# Reading an antibody interface, substitution by substitution

The target is an immunity protein 35 domain-containing protein, or possibly one domain of it: MIQLEEARRRVEAVLASDEEPVAITHELEVVEGWLFCFQSLRYLQSGEISDALAGNGPIFVDRHTGEQHALGTAYPPEDALRQHLASRALPSDAAAADF

The starting binder is an antibody Fv, made of heavy-chain and light-chain variable domains: VH: QVQLVQSGAEVKKPGASVKVSCKASGYTFTDALINWMRQAPGQGLEWMGWIDPDNGKTKYADKFQGRVTFTLDTSISTAYMELSRLRSDDTAVYYCARQPHGELYLDYWGQGTLVTVSS VL: DVVMTQSPLSLPVTLGQPASISCRSSQSYGDFKIRINLHWYLQKPGQSPQLLIYKASDRFSGVPDRFSGSGSGTDFTLKISRVEAEDVGVYYCMQSFRGRTTFGQGTKLEIK

This is the structural model for those sequences.
Amino acid sequence: MIQLEEARRRVEAVLASDEEPVAITHELEVVEGWLFCFQSLRYLQSGEISDALAGNGPIFVDRHTGEQHALGTAYPPEDALRQHLASRALPSDAAAADF
Amino acid sequence: QVQLVQSGAEVKKPGASVKVSCKASGYTFTDALINWMRQAPGQGLEWMGWIDPDNGKTKYADKFQGRVTFTLDTSISTAYMELSRLRSDDTAVYYCARQPHGELYLDYWGQGTLVTVSS
Amino acid sequence: DVVMTQSPLSLPVTLGQPASISCRSSQSYGDFKIRINLHWYLQKPGQSPQLLIYKASDRFSGVPDRFSGSGSGTDFTLKISRVEAEDVGVYYCMQSFRGRTTFGQGTKLEIK
Repeated sequence: MIQLEEARRRVEAVLASDEEPVAITHELEVVEGWLFCFQSLRYLQSGEISDALAGNGPIFVDRHTGEQHALGTAYPPEDALRQHLASRALPSDAAAADF
Repeated sequence: QVQLVQSGAEVKKPGASVKVSCKASGYTFTDALINWMRQAPGQGLEWMGWIDPDNGKTKYADKFQGRVTFTLDTSISTAYMELSRLRSDDTAVYYCARQPHGELYLDYWGQGTLVTVSS
Repeated sequence: DVVMTQSPLSLPVTLGQPASISCRSSQSYGDFKIRINLHWYLQKPGQSPQLLIYKASDRFSGVPDRFSGSGSGTDFTLKISRVEAEDVGVYYCMQSFRGRTTFGQGTKLEIK
């Protein structure tokens, strides 16, 4: 199991590889780990909509594995996580058994 | 060493304007925003807005929109704050402060400029 | 508009004792906790403000390790493990978000 500080550090490392400087703006702890929302530093500094990132869905970090998963922007962050967790349960075991 | 040096104290009458300067040194002037704050006697800090020397863009706090103007002279690494239609409750120490591009904090501050508005 | 609320507004402390200052942001995003845009400043008597802590918990260069910041969401805390005479002044929290900046009311720390 990893701790919040390590999870945040790992997400910051991934975000630092982006050509556009970005920062974690918000974080949420859930049972399974953490959600991190992020945005361009240019937007956070300027407040101009034209400076905002698009397609910047939250990053989920699993507290047990330490793995990071980029979620989509189609749903609010908590709903996006629920969709992601449901899709993990579908693979070979669940889907094969039901069909 | 980063330094922000402000113009000297001013005494103004109600209805006048004041222009405070902030001369930057020790860094590339276009690498940071200049923020403006004020502090009335015995009161807390109040943000007035910023100007970006790299592109000339400004942001003004809603309270000051229409009364404050930020300008630049990049040839001498200097920012200016002009506050118009002064009232007695504009009496304050006015500060400039540096905000590095890509950061959200104010790391270096000017020494402050006392503006006194009295009838 | 975001409101930053500090407590206490006045903080008399005995030399060598700990001190704690709270800052609460009115900004909210559900259960999400705001992290990057909370900073702490000290204004010593007769001086300009100086940066102490940025990003809730990171000490600025030259700041002693007796100063620490913590918190998340809307609630943040600055702690001084052992107050020294040079720590006297007014402490401000500050939030910058979407191009706008807001200060708390200030907490005046005095030696009693």

The site has two main parts. Target strand residues Ile24 to Leu28, with nearby Arg8, Leu35, Cys37 and Pro77, face the light-chain loop CDR-L1. A helical stretch including target Tyr43 to Ser46 faces CDR-L3 and the heavy-chain loops. Numbering runs sequentially along each chain and follows no antibody scheme.

All structures and binding changes here are computed predictions, not laboratory observations. Each trial modifies the best design so far, called the template, and is compared with it.

## Light-chain p.Gly99Leu

Light-chain Gly99, in CDR-L3, forms a backbone-to-backbone hydrogen bond with target Leu44. What happens when it becomes leucine?

The variant ranks worse and is set aside. Its placement is uncertain, but a side chain may hinder the close approach of the two backbones.

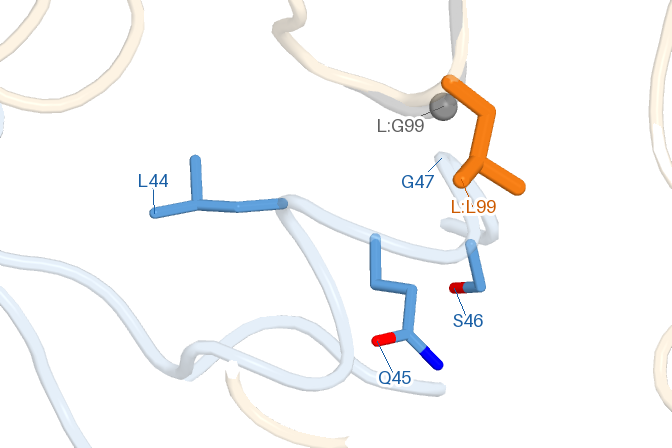
Light-chain p.Gly99Leu is overlaid on the template's pose near target Leu44 to Gly47, with the old residue gray, the new one orange and the target's residues blue. Only one of the repeated predictions is pictured each time, with dashes for its possible hydrogen bonds; the discussion ignores those that don't recur across predictions.

## Heavy-chain p.Gly102Glu / light-chain p.Ile34Arg

Heavy-chain Gly102, in CDR-H3, hydrogen-bonds through its backbone to target Gln45, while light-chain Ile34, in CDR-L1, grazes target Thr25 and His26. How does the design fare with charges at both positions?

It comes out behind in the prediction. With no reliable structure and two simultaneous changes, neither substitution can be singled out.

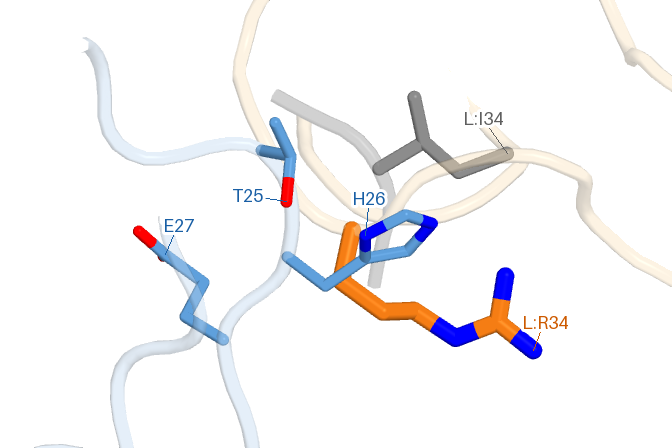
Light-chain p.Ile34Arg is laid onto the template's pose beside target Thr25, His26 and Glu27.

## Light-chain p.Ile34Thr

What if light-chain Ile34 alone changes, offering target Thr25 and His26 a smaller, polar threonine?

The modelled interaction gets weaker, so isoleucine stays. The new contacts are unclear, though even a lightly touching nonpolar residue may help support its loop.

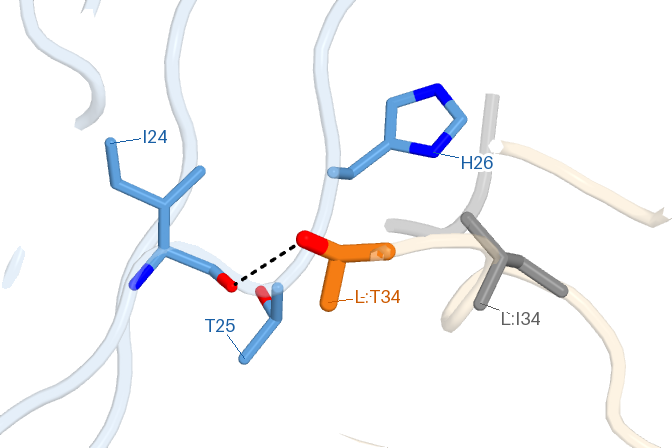
Light-chain p.Ile34Thr appears with target Ile24, Thr25 and His26.

## Light-chain p.Gly99Tyr

How does tyrosine compare with light-chain Gly99, whose backbone bonds to that of target Leu44?

It is predicted to bind worse, and no dependable pose emerges. Both an aliphatic and an aromatic replacement lose ground, suggesting that this spot needs glycine's small size or backbone freedom.

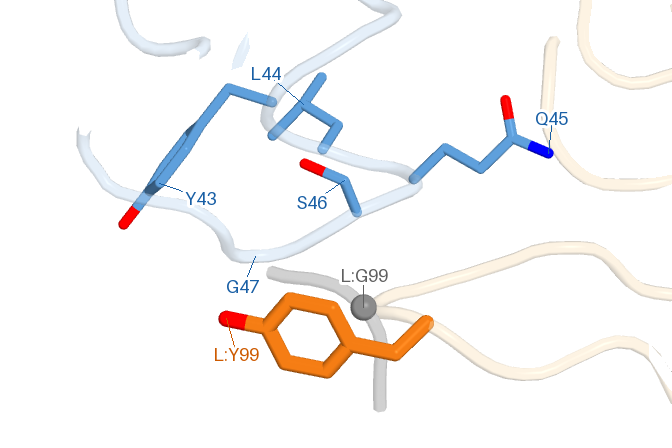
Light-chain p.Gly99Tyr is shown beside target Tyr43 to Gly47.

## Light-chain p.Phe32Ile

Light-chain Phe32, in CDR-L1, nestles among target His26, Glu27, Leu28, Leu35, Cys37 and Pro77. What does isoleucine, also hydrophobic, do here?

The design ranks worse. Its geometry is unresolved, but a shorter, branched side chain probably covers this patch less fully than a flat ring.

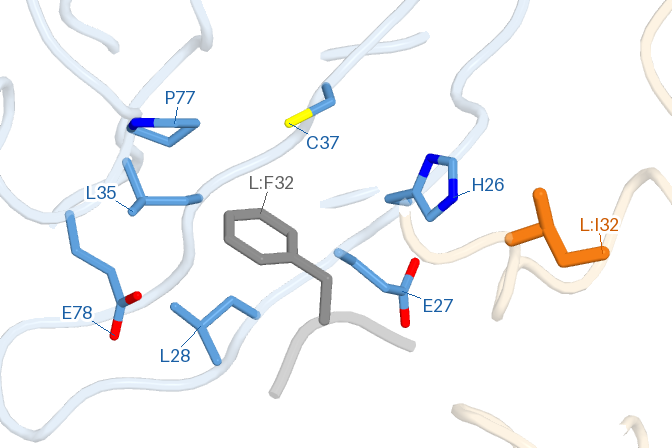
Light-chain p.Phe32Ile is superimposed on the template's pose among target His26, Leu28, Leu35, Cys37 and Pro77.

## Light-chain p.Phe32Lys

The patch around light-chain Phe32 includes acidic target Glu27, with Glu78 nearby. How does a positive lysine fare?

The modelled interaction weakens, leaving no trustworthy pose. Any attraction to the acids may be outweighed by losing the ring and placing a charge against nonpolar residues.

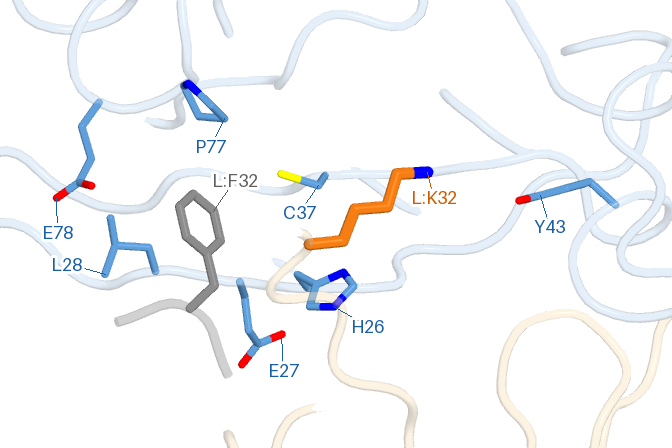
Light-chain p.Phe32Lys is overlaid on the template's pose near target Glu27, Leu28, Cys37 and Glu78.

## Heavy-chain p.Trp50Gln

Heavy-chain Trp50, in CDR-H2, rests against target Ser46. What follows when glutamine faces this polar residue instead?

The variant falls behind in the prediction, and tryptophan remains. Glutamine's contacts cannot be assigned, but its flexible side chain may be a poor substitute for a broad, rigid surface.

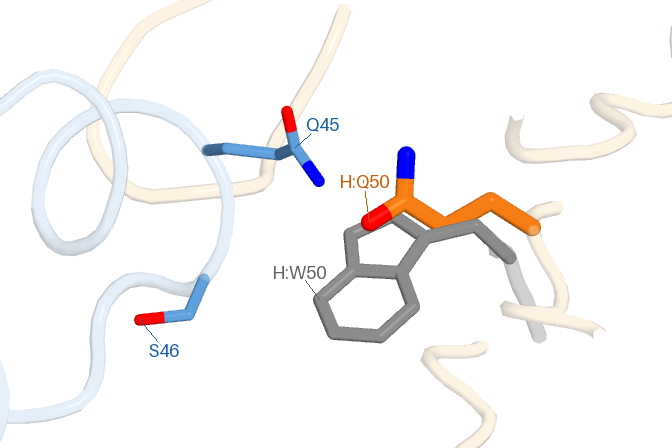
Heavy-chain p.Trp50Gln appears next to target Gln45 and Ser46.

## Heavy-chain p.Glu103Arg / p.Leu104Trp

In CDR-H3, heavy-chain Glu103 brushes target Gln45, and heavy-chain Leu104 lies against target Leu44 and Gln45. What comes of reversing one residue's charge and enlarging the other?

The pair is predicted to bind worse. Crowding or altered electrostatics could be responsible, and the uncertain structure cannot distinguish them.

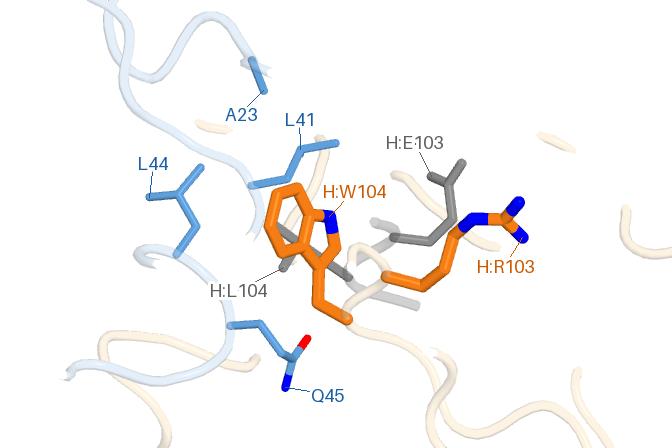
Heavy-chain p.Glu103Arg / p.Leu104Trp is shown with target Ala23, Leu41, Leu44 and Gln45.

## Heavy-chain p.Gly102Tyr

Heavy-chain Gly102 reaches target Gln45 with a backbone hydrogen bond. What does adding a tyrosine ring do?

The variant ranks about the same, and the template is unchanged. Tyrosine keeps the bond and meets target Pro21, Leu41 and Arg42. However, light-chain Tyr29 loses contact with target His26, and light-chain Phe32 with target Glu27 and Leu28, so gains and losses may cancel.

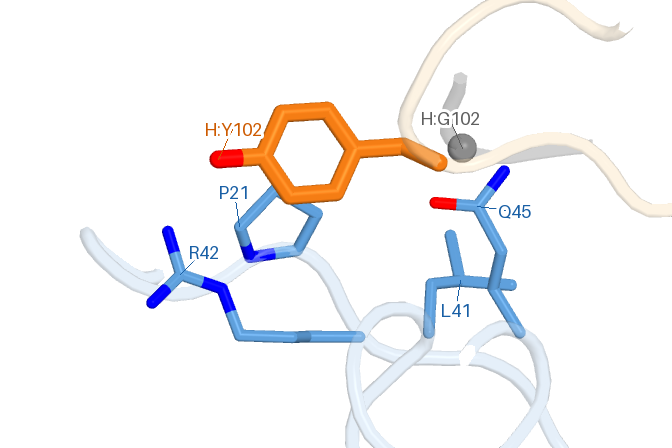
Heavy-chain p.Gly102Tyr appears with target Pro21, Leu41, Arg42 and Gln45.

## Light-chain p.Phe32Trp

Light-chain Phe32 touches target His26 to Leu28, Leu35, Cys37 and Pro77. How does this patch respond to tryptophan?

The modelled interaction gets stronger, and this variant becomes the template. Tryptophan touches the same residues, and its larger ring system plausibly covers them more fully. Light-chain Asp31 also no longer sits close to target Glu78, which may ease repulsion between the acids.

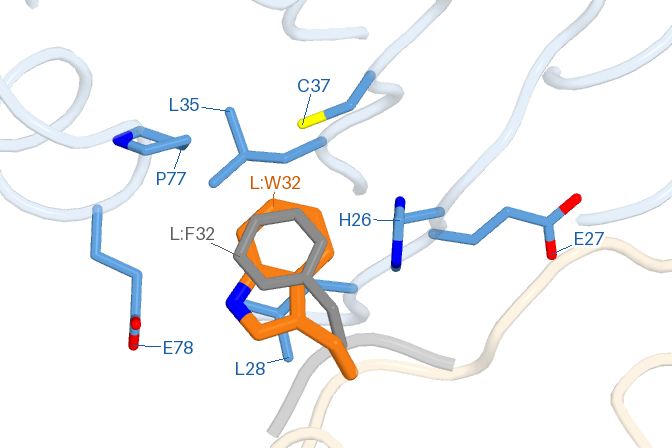
Light-chain p.Phe32Trp is shown among target His26 to Leu28, Leu35, Cys37, Pro77 and Glu78.

## Heavy-chain p.Leu33Asp / light-chain p.Lys33Gly

In this template, heavy-chain Leu33 of CDR-H1 skims target Gln45, while light-chain Lys33 of CDR-L1 pairs its backbone with that of target Glu27. What happens with aspartate and glycine in their places?

The design ranks far worse and has no reliable pose. Glycine could loosen the paired backbone, or aspartate could be costly to bury; the trial does not separate these effects.

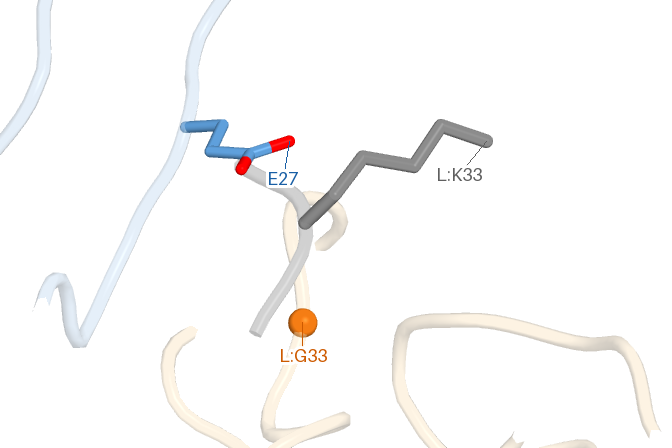
Light-chain p.Lys33Gly appears beside target Glu27.

## Light-chain p.Ile34Met

Light-chain Ile34 now leans on target His26. What does methionine, similarly nonpolar but unbranched, change?

The variant is predicted to bind far worse and is dropped. Isoleucine's branching may steady the loop, but no dependable contacts are available to explain so large a loss.

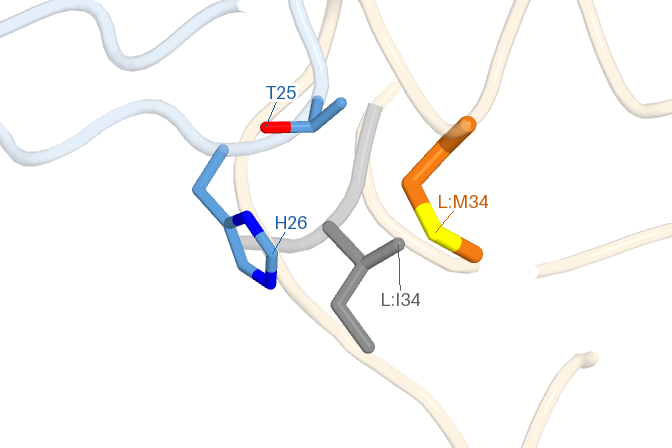
Light-chain p.Ile34Met is laid onto the template's pose by target Thr25 and His26.

## Heavy-chain p.Leu104Gly / light-chain p.Arg98Ser

Heavy-chain Leu104 sits against target Leu44 and Gln45, and light-chain Arg98, in CDR-L3, lightly touches target Tyr43, Ser46 and Gly47. What results from shrinking both?

The modelled interaction gets much weaker. Lost packing around the helix is a reasonable guess, although the pose is uncertain and either substitution could contribute.

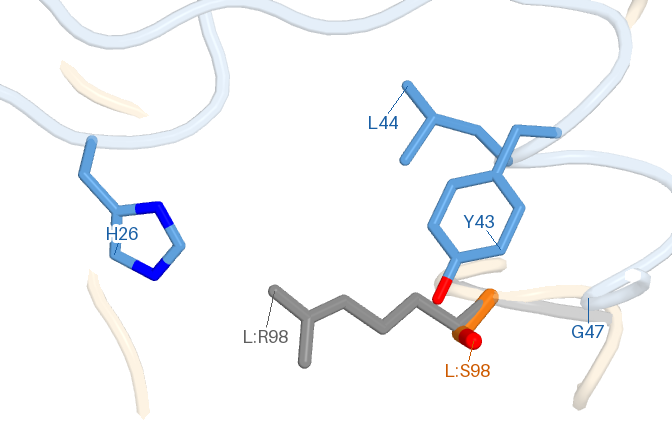
Light-chain p.Arg98Ser is overlaid on the template's pose near target His26, Tyr43, Leu44 and Gly47.

## Light-chain p.Trp32Arg

Light-chain Trp32 covers the patch that includes target Leu28, Leu35, Cys37 and Pro77. How does arginine, with its flat, charged tip, compare?

It comes out far behind in the prediction, without a settled placement. Together with the isoleucine and lysine results, this suggests that the patch prefers a large, uncharged aromatic.

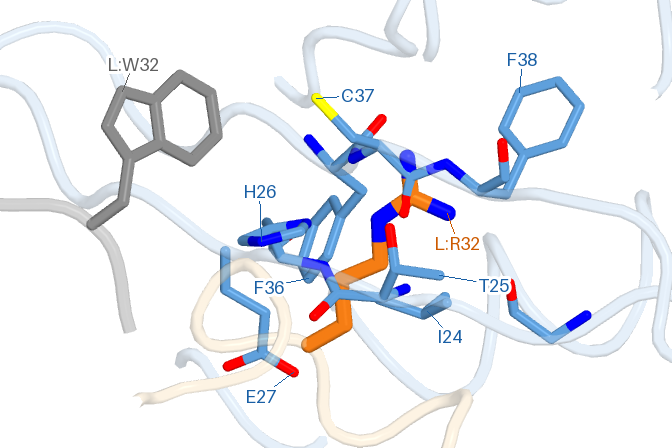
Light-chain p.Trp32Arg is superimposed on the template's pose near target Ala23 to Glu27 and Phe36 to Phe38.

## Heavy-chain p.Leu104Lys / light-chain p.Tyr29Gln

Heavy-chain Leu104 contacts target Leu44 and Gln45, while light-chain Tyr29, in CDR-L1, rests on target His26. What do lysine and glutamine do in these positions?

The pair ranks far worse, and its contacts are unresolved. Every variant lacking heavy-chain Leu104 has lost ground, which fits a preference for leucine, but each also carries a second substitution.

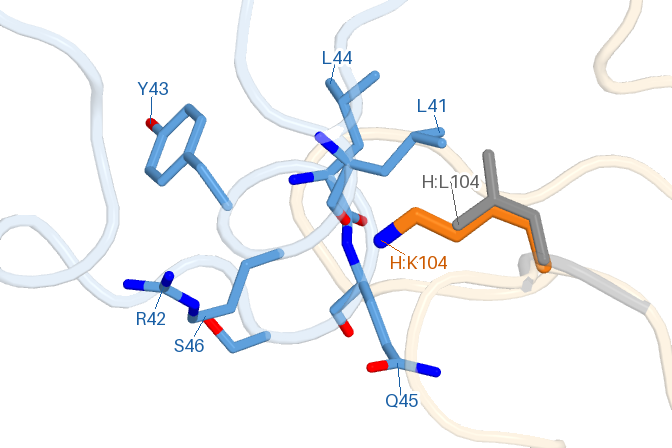
Heavy-chain p.Leu104Lys is laid onto the template's pose beside target Leu41 to Ser46.

## Light-chain p.Ile34Met / p.Arg35Tyr

Light-chain Ile34 touches target His26, and its CDR-L1 neighbour Arg35 lies against target Arg8, another positive residue. What happens when methionine returns, accompanied by tyrosine?

The pair is predicted to bind better, and both substitutions enter the template. Methionine contacts target Thr25 and His26, while tyrosine hydrogen-bonds to target Arg8.

Methionine alone ranks far worse on the same template, so adding tyrosine makes the difference, probably by exchanging repulsion for a hydrogen bond. Whether methionine helps once tyrosine is present remains untested.

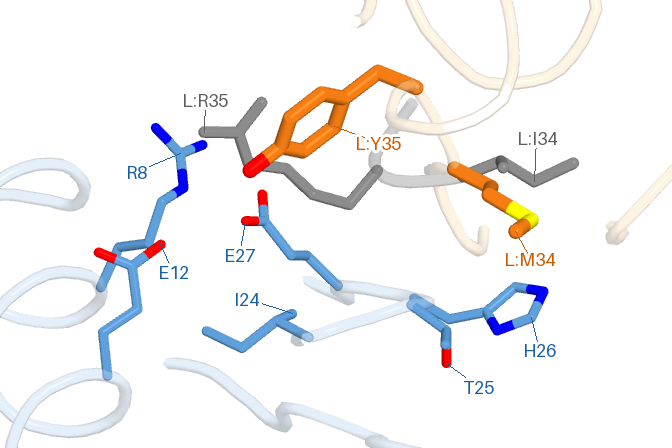
Light-chain p.Ile34Met / p.Arg35Tyr appears with target Arg8, Glu12 and Ile24 to Glu27.

## Light-chain p.Asn37Glu

Light-chain Asn37, in CDR-L1, has no consistent contact with the target. What effect does glutamate have there?

The design comes out far ahead in the prediction and becomes the template. Glutamate only grazes target Leu41, which does not explain the gain.

Nearby, light-chain Tyr35 gains packing against target Ile24 and Thr25, plus a backbone-to-backbone hydrogen bond with Thr25. Meanwhile, heavy-chain Lys59 loses its bond to the backbone of target Ser46, and light-chain Tyr29 leaves target His26. The benefit may be indirect, arising from how CDR-L1 settles along the strand.

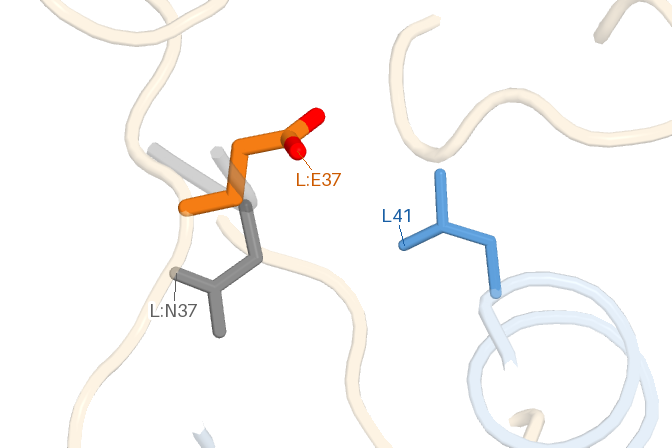
Light-chain p.Asn37Glu is shown near target Leu41, with the previous binder laid onto the new pose.

## The resulting design

The best design of the series carries light-chain p.Phe32Trp / p.Ile34Met / p.Arg35Tyr / p.Asn37Glu. It ranks far better than the start, and its interface is predicted with confidence.

Its sequence is: VH: QVQLVQSGAEVKKPGASVKVSCKASGYTFTDALINWMRQAPGQGLEWMGWIDPDNGKTKYADKFQGRVTFTLDTSISTAYMELSRLRSDDTAVYYCARQPHGELYLDYWGQGTLVTVSS VL: DVVMTQSPLSLPVTLGQPASISCRSSQSYGDWKMYIELHWYLQKPGQSPQLLIYKASDRFSGVPDRFSGSGSGTDFTLKISRVEAEDVGVYYCMQSFRGRTTFGQGTKLEIK

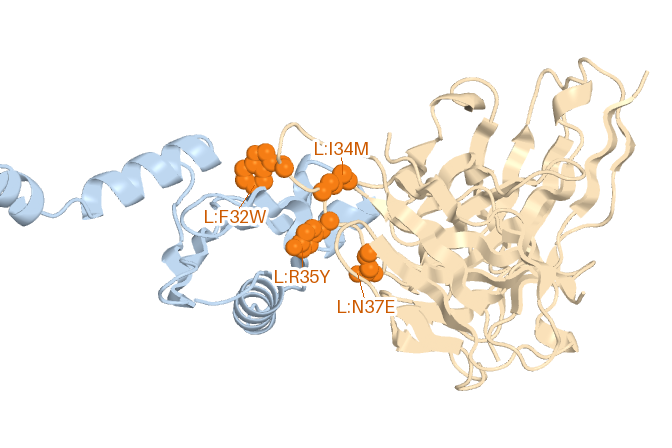
The whole complex shows the target in pale blue and the binder in pale orange, with side chains that differ from the start as orange spheres.

## What this target wants from a binder

Along the target strand, the predictions favor a large aromatic at light-chain position 32, with tryptophan ahead of phenylalanine. The backbones of light-chain Lys33 and Tyr35 pair with target Glu27 and Thr25, respectively. Facing target Arg8, a neutral, hydrogen-bonding tyrosine is preferred to arginine, at least beside light-chain Met34. In that setting, glutamate is strongly favored at light-chain position 37 despite little direct contact.

At the target helix, the predictions favor keeping tiny light-chain Gly99 against target Leu44 and aromatic heavy-chain Trp50 against target Ser46. Target Gln45 hydrogen-bonds to the backbones of heavy-chain Pro100, Gly102 and Glu103. Nonpolar heavy-chain Leu104 also appears worth keeping, though that evidence comes only from paired substitutions.

The predictions argue against isoleucine or a positive charge at light-chain position 32, bulk at light-chain position 99, glutamine at heavy-chain position 50, and threonine or methionine as a lone change at light-chain position 34. They also give no reward for the extra contacts of tyrosine at heavy-chain position 102, so each substitution is best judged across both parts of the site.